Researcher: The target is a HAD family hydrolase, with this sequence: MIELAVLDMAGTTIDEAGAVYRALRAAVERTGLAVADEDLQTWMGTDKREAIDALVRLGGGTPTPELVEESYAAFAAYLREAYAATPPQPLPGVEQALAELRARGIKVALTTGFSEDVAGPLLAAIGWSTGEGGNLDAVVTSDEVGRGRPAPYLIHRAMEKTGVLDVRSVLAAGDTAVDLQAGTNAGAGVVVGVLTGKVDESYLATHPHTYILASAAEIPALAETAAR

The starting nanobody, numbered sequentially along its chain, is: EVQLVESGGGLVQPGGSLRLSCAASGFTFSSGSRIGWVRRAPGKGEELVAYILLGKGTTWYADSVKGRFTISADISKNTAYLQMNSLRVEDTAVYYCARLVLSPDSRWEGLYWGQGTLVTVSS

Co-folded model of the target and the binder:
């Protein structure tokens, strides 16, 4: 029986037109380093400062705290510009899917590799919120935990915020390899990959998972099946 | 609401042909989805007959139907088709369209199912 659905934001529930991929690549490449596509796929979905640090090292550079912070500032600025030009929006059918889960008594939480300075304004812009009248039961940002994905901590914090005690009653869903890894590391009862992000299905499928779905909009049907 | 609606079943003589259709609503056929046909014959369990991977166009057929059945899809019409040629009495079954997912134990499962359409092959 699923009691909690923990879903990623960009690429899973929210269409932001690939802006995160482009902004992250640009933030690292501004230092003169090249970013390989496969390295970008590996680090997508993690905390963005951690991703920058890793991608600088993988590109042959030496990440200092100052370089990482300068690159993060650039990332945030690029992303702000991209979102102003092409406002993010819920992925098709996802708002209805979240409402359907909640109508069945399944708690819904979002987790993200974004810090609050990015995630908060993004959710506000699309009208998503927790609390009375909101459509979410919890949101966990990367600055709330000691380590981002693939660590299970975002999922554990979502359990704390929603009062769900049994990790086997958790469905974890995301569009990146680290989403699947985090769900597996947490011991989630159902680990779902979705194909609405930028990660190839073949690469995603090489990681432990329960199901791969075309979209998070299909999760209510899957949650119903798993409850049997 | 997601619905799959089959049509095209009926009575046909051995050696004849039928074309089944499966129209989807409430979701859009998209790259990475597998749409397929499952049949249930009297006194037998379910048999996965064929599927198509949208986007790449990869098809798969059960040995029992290879060379006789062809699966296809028209994304613009949100519809999948099963062309059944050289029909045999043993092809008699209710045919279900399904949005297929692979379970952790490597079994195909239907995430969404149609109501079924009856195909009867008899002389």
């Amino acid at each position: 029986m699923i009691e909690l659905a923990v879903l990623d934001m960009a690429g899973t529930t929210i269409d932001e037109a690939g802006a995160v991929y482009r902004a992250l690549r640009a933030a690292v490449e501004r230092t003169g380093l090249a970013v390989a596509d496969e390295d970008l796929q590996t680090w997508m979905g993690t905390d963005k400062r951690e991703a920058i640090d890793a991608l600088v090292r993988l590109g042959g550079g030496t990440p200092t705290p100052e370089l990482v912070e300068e690159s993060y500032a650039a990332f945030a600025a690029y992303l702000r510009e991209a979102y102003a030009a092409t406002p993010p929006q819920p992925l098709p059918g996802v708002e209805q899917a979240l409402a359907e889960l909640r109508a069945r008594g399944i708690k819904v939480a979002l987790t993200t590799g974004f810090s609050e300075d990015v995630a908060g304004p993004l959710l506000a812009a699309i009208g998503w919120s927790t609390g009375e009248g909101g459509n979410l039961d919890a949101v966990v940002t990367s600055d709330e935990v000691g380590r981002g994905r693939p660590a299970p901590y975002l999922i554990h914090r979502a359990m704390e915020k929603t009062g769900v005690l049994d990790v086997r009653s958790v469905l974890a869903a995301g569009d990146t390899a680290v989403d699947l890894q985090a769900g597996t590391n947490a011991g989630a009862g159902v680990v779902v990959g979705v194909l609405t992000g930028k990660v190839d299905e073949s690469y995603l499928a090489t990681h432990p998972h329960t199901y791969i779905l075309a979209s998070a909009a299909e999760i209510p049907a899957l949650a119903e099946t798993a409850a049997r | 609401e997601v619905q799959l609606v089959e049509s095209g079943g009926g009575l046909v003589q051995p050696g004849g042909s039928l074309r089944l259709s499966c129209a989807a609503s409430g979701f859009t056929f998209s790259s990475g989805s597998r749409i397929g046909w499952v049949r249930r014959a009297p006194g037998k369990g379910e048999e996965l007959v064929a599927y198509i991977l949208l986007g790449k166009g990869t098809t798969w057929y059960a040995d029992s139907v290879k060379g006789r059945f062809t699966i296809s899809a028209d994304i613009s019409k949100n519809t999948a088709y099963l062309q059944m040629n050289s029909l045999r009495v043993e092809d008699t079954a209710v045919y279900y369209c399904a949005r297929l997912v692979l379970s952790p134990d490597s079994r195909w499962e239907g995430l969404y199912w149609g109501q079924g359409t009856l195909v009867t092959v008899s002389s």

Modeller: Every structure and binding effect here is a computer prediction, not a measurement.

Researcher: The first step is R to Y at position 34, in the binder's CDR1. Is predicted binding weaker or stronger?

Modeller: Stronger. R34 forms a salt bridge with the target's E201, whereas Y34 has no lasting contact with the target. Giving up a charge pair doesn't explain a gain, but it suggests that this one is dispensable. The Y34 variant becomes the current lead.

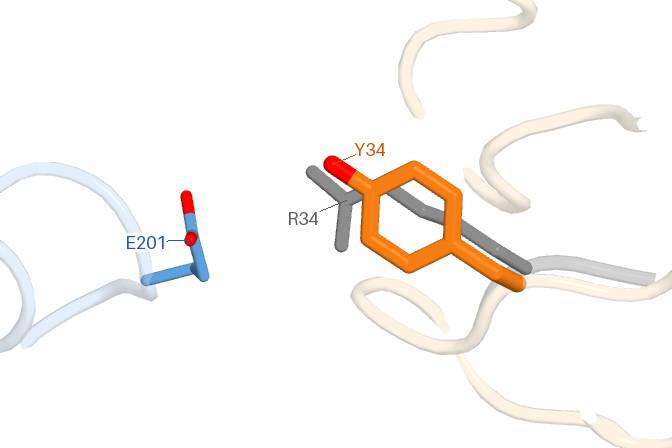
R to Y at position 34 near target E201, with the old side chain gray, the new one orange and the target's residues blue. Each close-up shows one of several predicted models, with close polar atoms joined by dashes; a bond that most other predictions lack is treated as absent in the text.

Researcher: With L to W at position 102, in CDR3, does the binder retain less affinity than the current lead?

Modeller: Yes, it is predicted to retain less. L102 only grazes the target's T210 and Y211, and W102 does no more despite its large ring. The contacts leave the loss unexplained, and L102 stays.

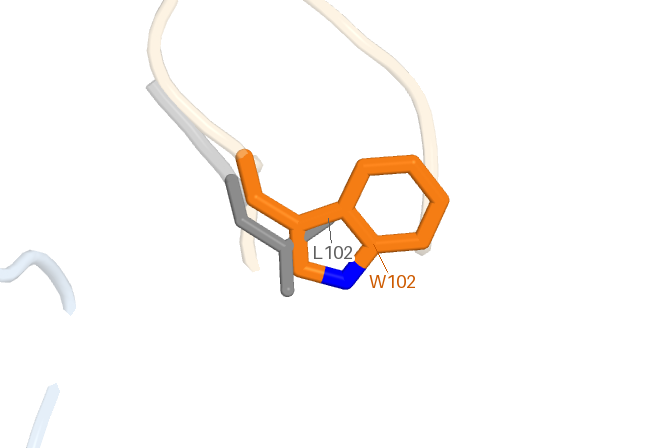
L to W at position 102, with no target residue close enough to be drawn.

Researcher: Briefly, what happens to binding with G to K at position 32 in CDR1, plus W to L at position 108 and E to V at position 109 in CDR3?

Modeller: Predicted binding is badly impaired. In the current lead, G32 brushes the target's L195, W108 has no stable partner on the target, and E109 hydrogen-bonds to the target's Y211. The variant cannot be placed reliably, so its contacts are unknown. No single replacement can take the blame, and the set is dropped.

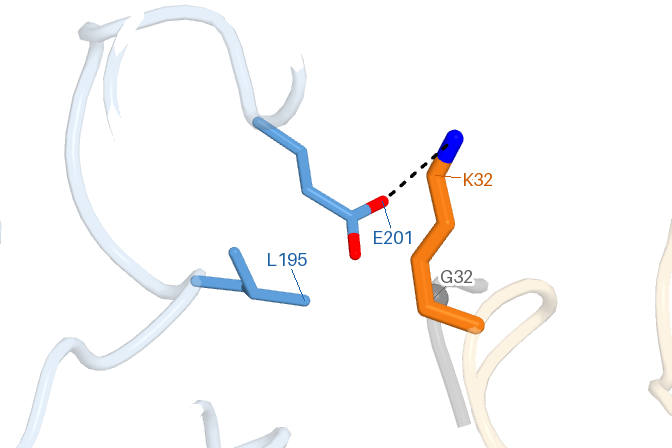
G to K at position 32, with target L195 and E201.

Researcher: Would L to H at position 111, in CDR3, help or hurt the interaction?

Modeller: Hurt, and by a lot, according to the prediction. L111 lies against E218, A221 and L222 on a target helix, while the H111 variant has no dependable binding geometry. A polar ring is probably a poor substitute for leucine against those alanine and leucine side chains. L111 is kept.

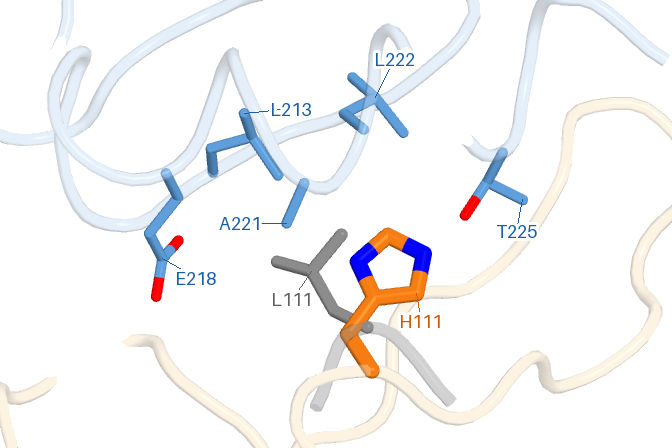
L to H at position 111, overlaid on the earlier design's pose, with target L213, E218, A221, L222 and T225.

Researcher: Assess whether Y to F at position 112, also in CDR3, is likely to gain or lose affinity.

Modeller: It is expected to lose a great deal. Y112 rests against the target's A221, and with F112 it is unclear how the binder sits. Phenylalanine keeps the ring and lacks only the hydroxyl, which implies that the hydroxyl matters, although the contact with alanine doesn't show why. Y112 stays.

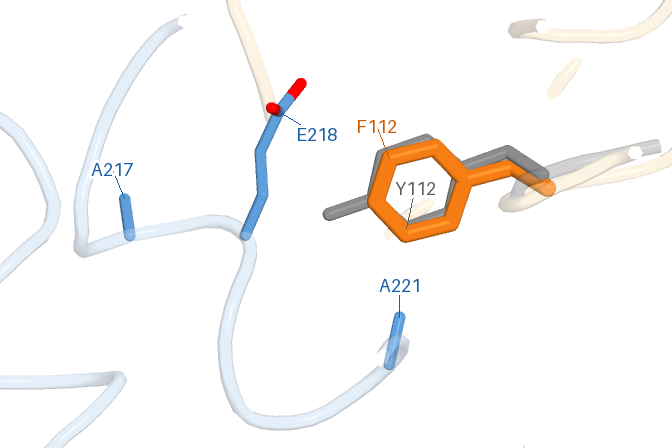
Y to F at position 112, with target A217, E218 and A221.

Researcher: Might Y to R at position 112 be expected to make binding poorer?

Modeller: Yes, far poorer binding is expected. The ring that meets the target's A221 is gone, and no trustworthy arrangement emerges. Arginine could in principle pair with the target's nearby E218, but a flexible, charged chain apparently cannot stand in for tyrosine. The current lead is unchanged.

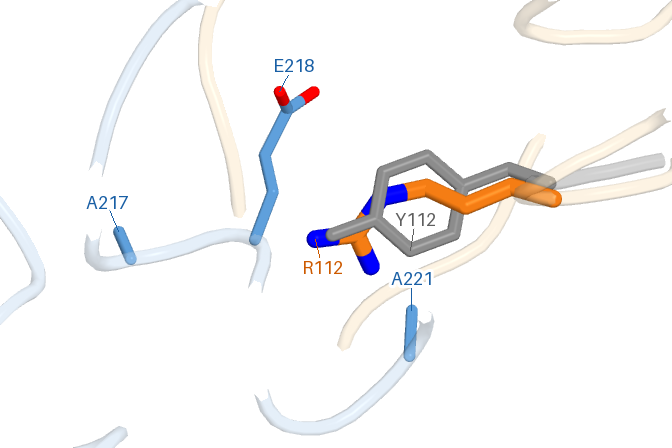
Y to R at position 112, with target A217, E218 and A221.

Researcher: Weaker or stronger: the binder with L to W at position 111?

Modeller: Much weaker, as modelled. L111 fits against the target's E218, A221 and L222, but the W111 variant finds no convincing fit. Tryptophan is hydrophobic, so that property alone seems insufficient. Together with the histidine result, this suggests that the site prefers leucine's size and branched shape to a flat ring. L111 remains.

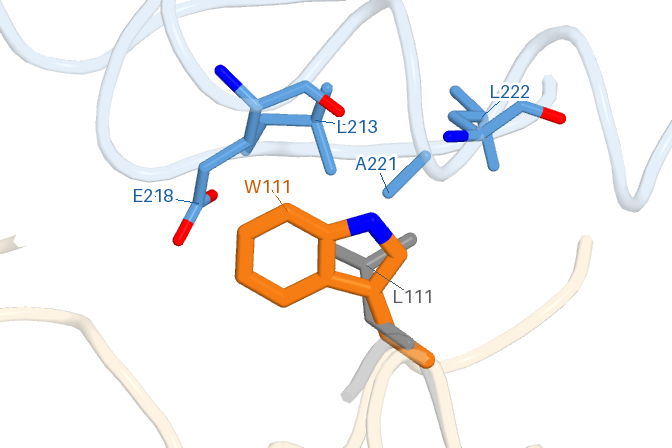
L to W at position 111, overlaid on the earlier design's pose, with target L213, E218, A221 and L222.

Researcher: Does R to F at position 99, in CDR3, leave less affinity than the current lead has?

Modeller: Yes, far less is predicted. R99 makes a salt bridge with the target's E218, which phenylalanine cannot do, and the variant's placement is uncertain. Unlike the bridge from the binder's R34, this charge pair looks like an anchor. R99 is retained.

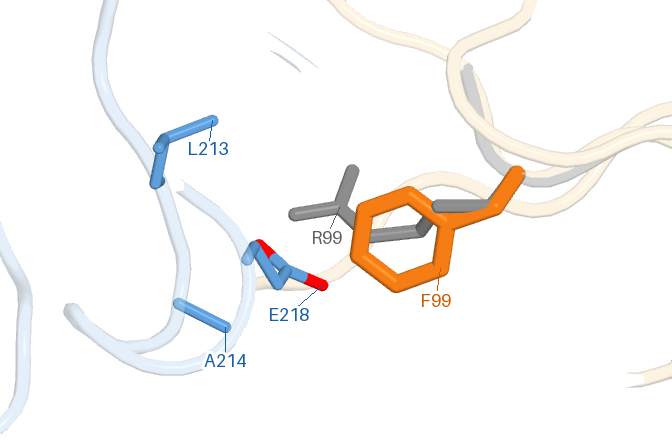
R to F at position 99, overlaid on the earlier design's pose, with target L213, A214 and E218.

Researcher: Briefly: W to F at position 108, and binding?

Modeller: Predicted binding improves. Neither W108 nor F108 holds a contact with the target, but the binder's Y112 now leans on the target's E218 as well as A221. The smaller ring may act indirectly, letting CDR3 settle better against the helix. F108 joins Y34 in the current lead.

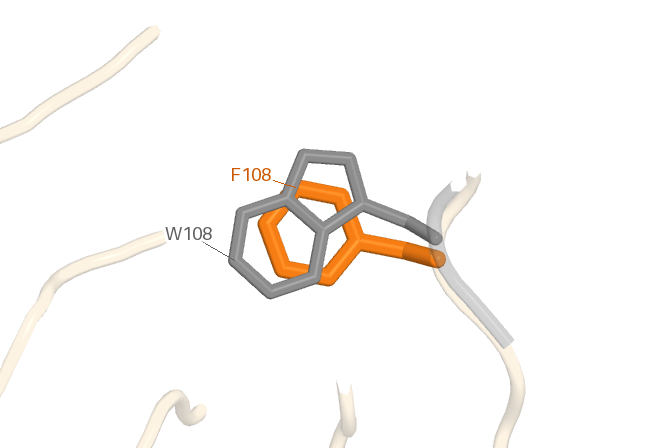
W to F at position 108, with no target residue close enough to be drawn.

Researcher: Would Y to H at position 112 help or hurt?

Modeller: It is predicted to hurt severely. Y112 lies against the target's E218 and A221, whereas the smaller H112 leaves the complex poorly defined. With phenylalanine and arginine also faring badly, the position seems to need tyrosine's combination of ring and hydroxyl. The replacement is discarded.

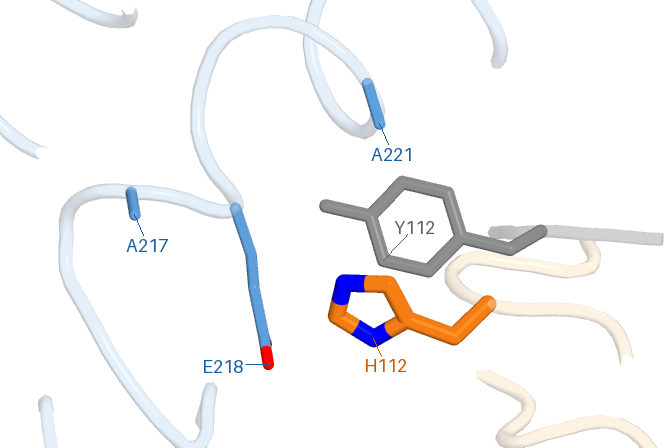
Y to H at position 112, with target A217, E218 and A221.

Researcher: Is S to N at position 31, in CDR1, likely to gain or lose affinity?

Modeller: Likely neither, as computed affinity stays about the same. S31 and N31 both just skim L195, in a target loop. Exchanging small polar side chains at the fringe of the interface plausibly changes little. The current lead keeps S31.

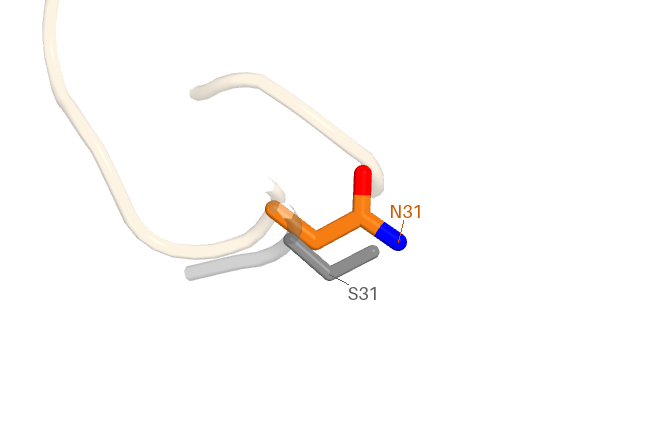
S to N at position 31, with no target residue close enough to be drawn.

Researcher: This step combines G to K at position 32 with P to A at position 104 and S to N at position 106, the latter two in CDR3. Might it bind more poorly?

Modeller: Yes, much poorer binding is expected. Beforehand, G32 lightly touches the target's L195 and E201, P104 sits against the target's T210 and Y211, and S106 makes no persistent contact. The variant has no reliable placement. Losing proline could cost both packing and loop rigidity, but K32 also features in the third step, so the cause is unresolved. The set is not carried forward.

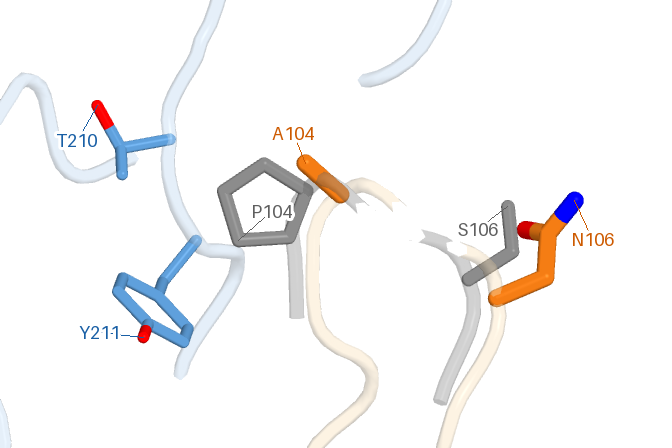
P to A at position 104 and S to N at position 106, overlaid on the earlier design's pose, with target T210 and Y211.

Researcher: Take F to N at position 27 in CDR1, with V to L at position 101 and S to K at position 103 in CDR3. Weaker or stronger?

Modeller: Far weaker, in the prediction. F27 has no regular contact with the target, while V101 presses against the target's Y211 and S103 just reaches it. The new contacts cannot be read with any confidence. Longer side chains might crowd that strand tyrosine, or losing F27 might unsettle CDR1, and this step cannot separate the two. The current lead stands.

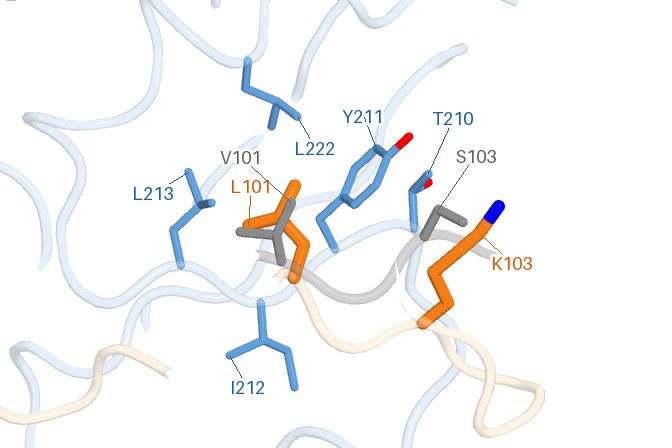
V to L at position 101 and S to K at position 103, with target T210, Y211, I212, L213 and L222.

Researcher: Does the binder retain less affinity with L to F at position 53 in CDR2, S to N at position 106 and E to V at position 109?

Modeller: No, it is predicted to hold more. L53 has no settled contact, but F53 lies against the target's E201. Position 109 trades its hydrogen bond with the target's Y211 for packing against the target's T225, and N106, like S106, stays unengaged. Nonpolar side chains may suit the carbon-rich parts of that glutamate and threonine, though no replacement can be credited alone. All three enter the current lead.

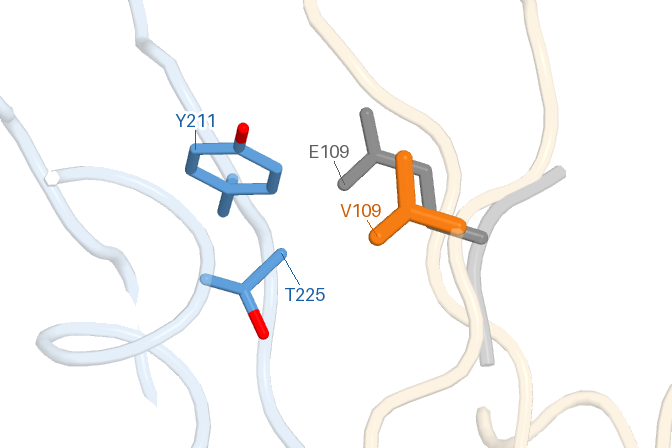
E to V at position 109, with target Y211 and T225.

Researcher: Briefly: G to K at position 32 on its own, and binding?

Modeller: It greatly impairs modelled binding. K32 rests against the target's L195, which G32 only brushes, but the binder's F53 loses its contact with the target's E201. Glycine's small size or backbone freedom may be needed here. K32 could therefore have contributed to the losses in the third and twelfth steps, though those variants have no F53 to disturb. G32 stays.

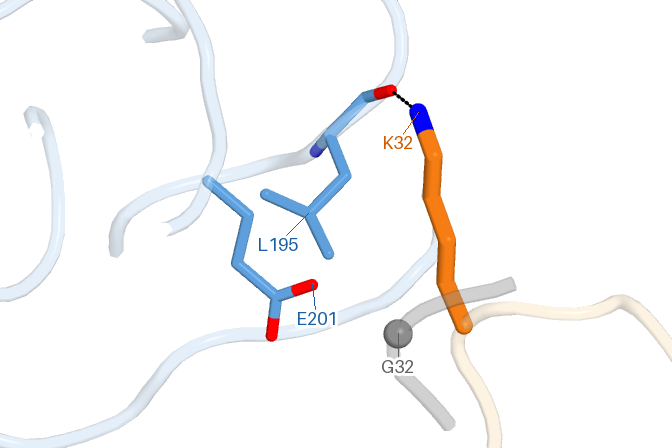
G to K at position 32, with target L195 and E201.

Researcher: Which design comes out best overall?

Modeller: The one from the fourteenth step, carrying Y34, F53, N106, F108 and V109. It is predicted to bind far better than the starting nanobody, and its interface is modelled with confidence. Its sequence is: EVQLVESGGGLVQPGGSLRLSCAASGFTFSSGSYIGWVRRAPGKGEELVAYIFLGKGTTWYADSVKGRFTISADISKNTAYLQMNSLRVEDTAVYYCARLVLSPDNRFVGLYWGQGTLVTVSS

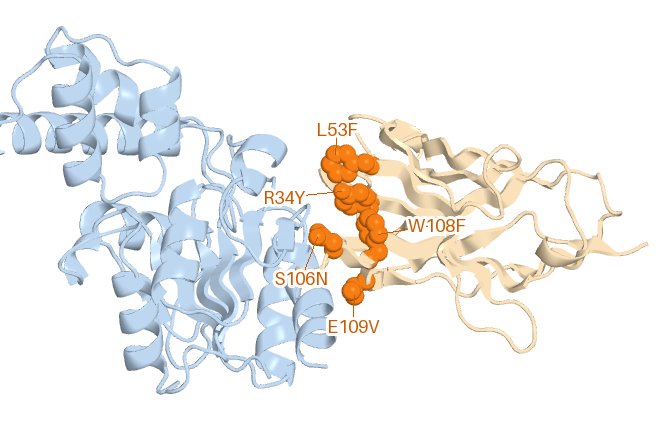
The whole final complex, with the target pale blue, the binder pale orange and the side chains that differ from the start as orange spheres.

Researcher: What does this target want from a binder?

Modeller: The predictions favor an interface carried mainly by CDR3. Against the target helix bearing E218, A221 and L222, they favor arginine at binder position 99 for the salt bridge, leucine at 111 for a close nonpolar fit, and tyrosine at 112. Around the target's T210 and Y211, the best design keeps the compact V101, S103 and P104, although these are only ever replaced in groups. Hydrophobic side chains at binder positions 53 and 109, reaching the target's E201 and T225, are favored as part of a set with N106. Away from direct contact, the binder does better with tyrosine than arginine at 34, and with phenylalanine than tryptophan at 108.

The predictions argue against lysine at binder position 32, tryptophan at 102, trading the charge at 99 for a nonpolar ring, and aromatic rings at 111. At 112, even a replacement as close as phenylalanine is best avoided.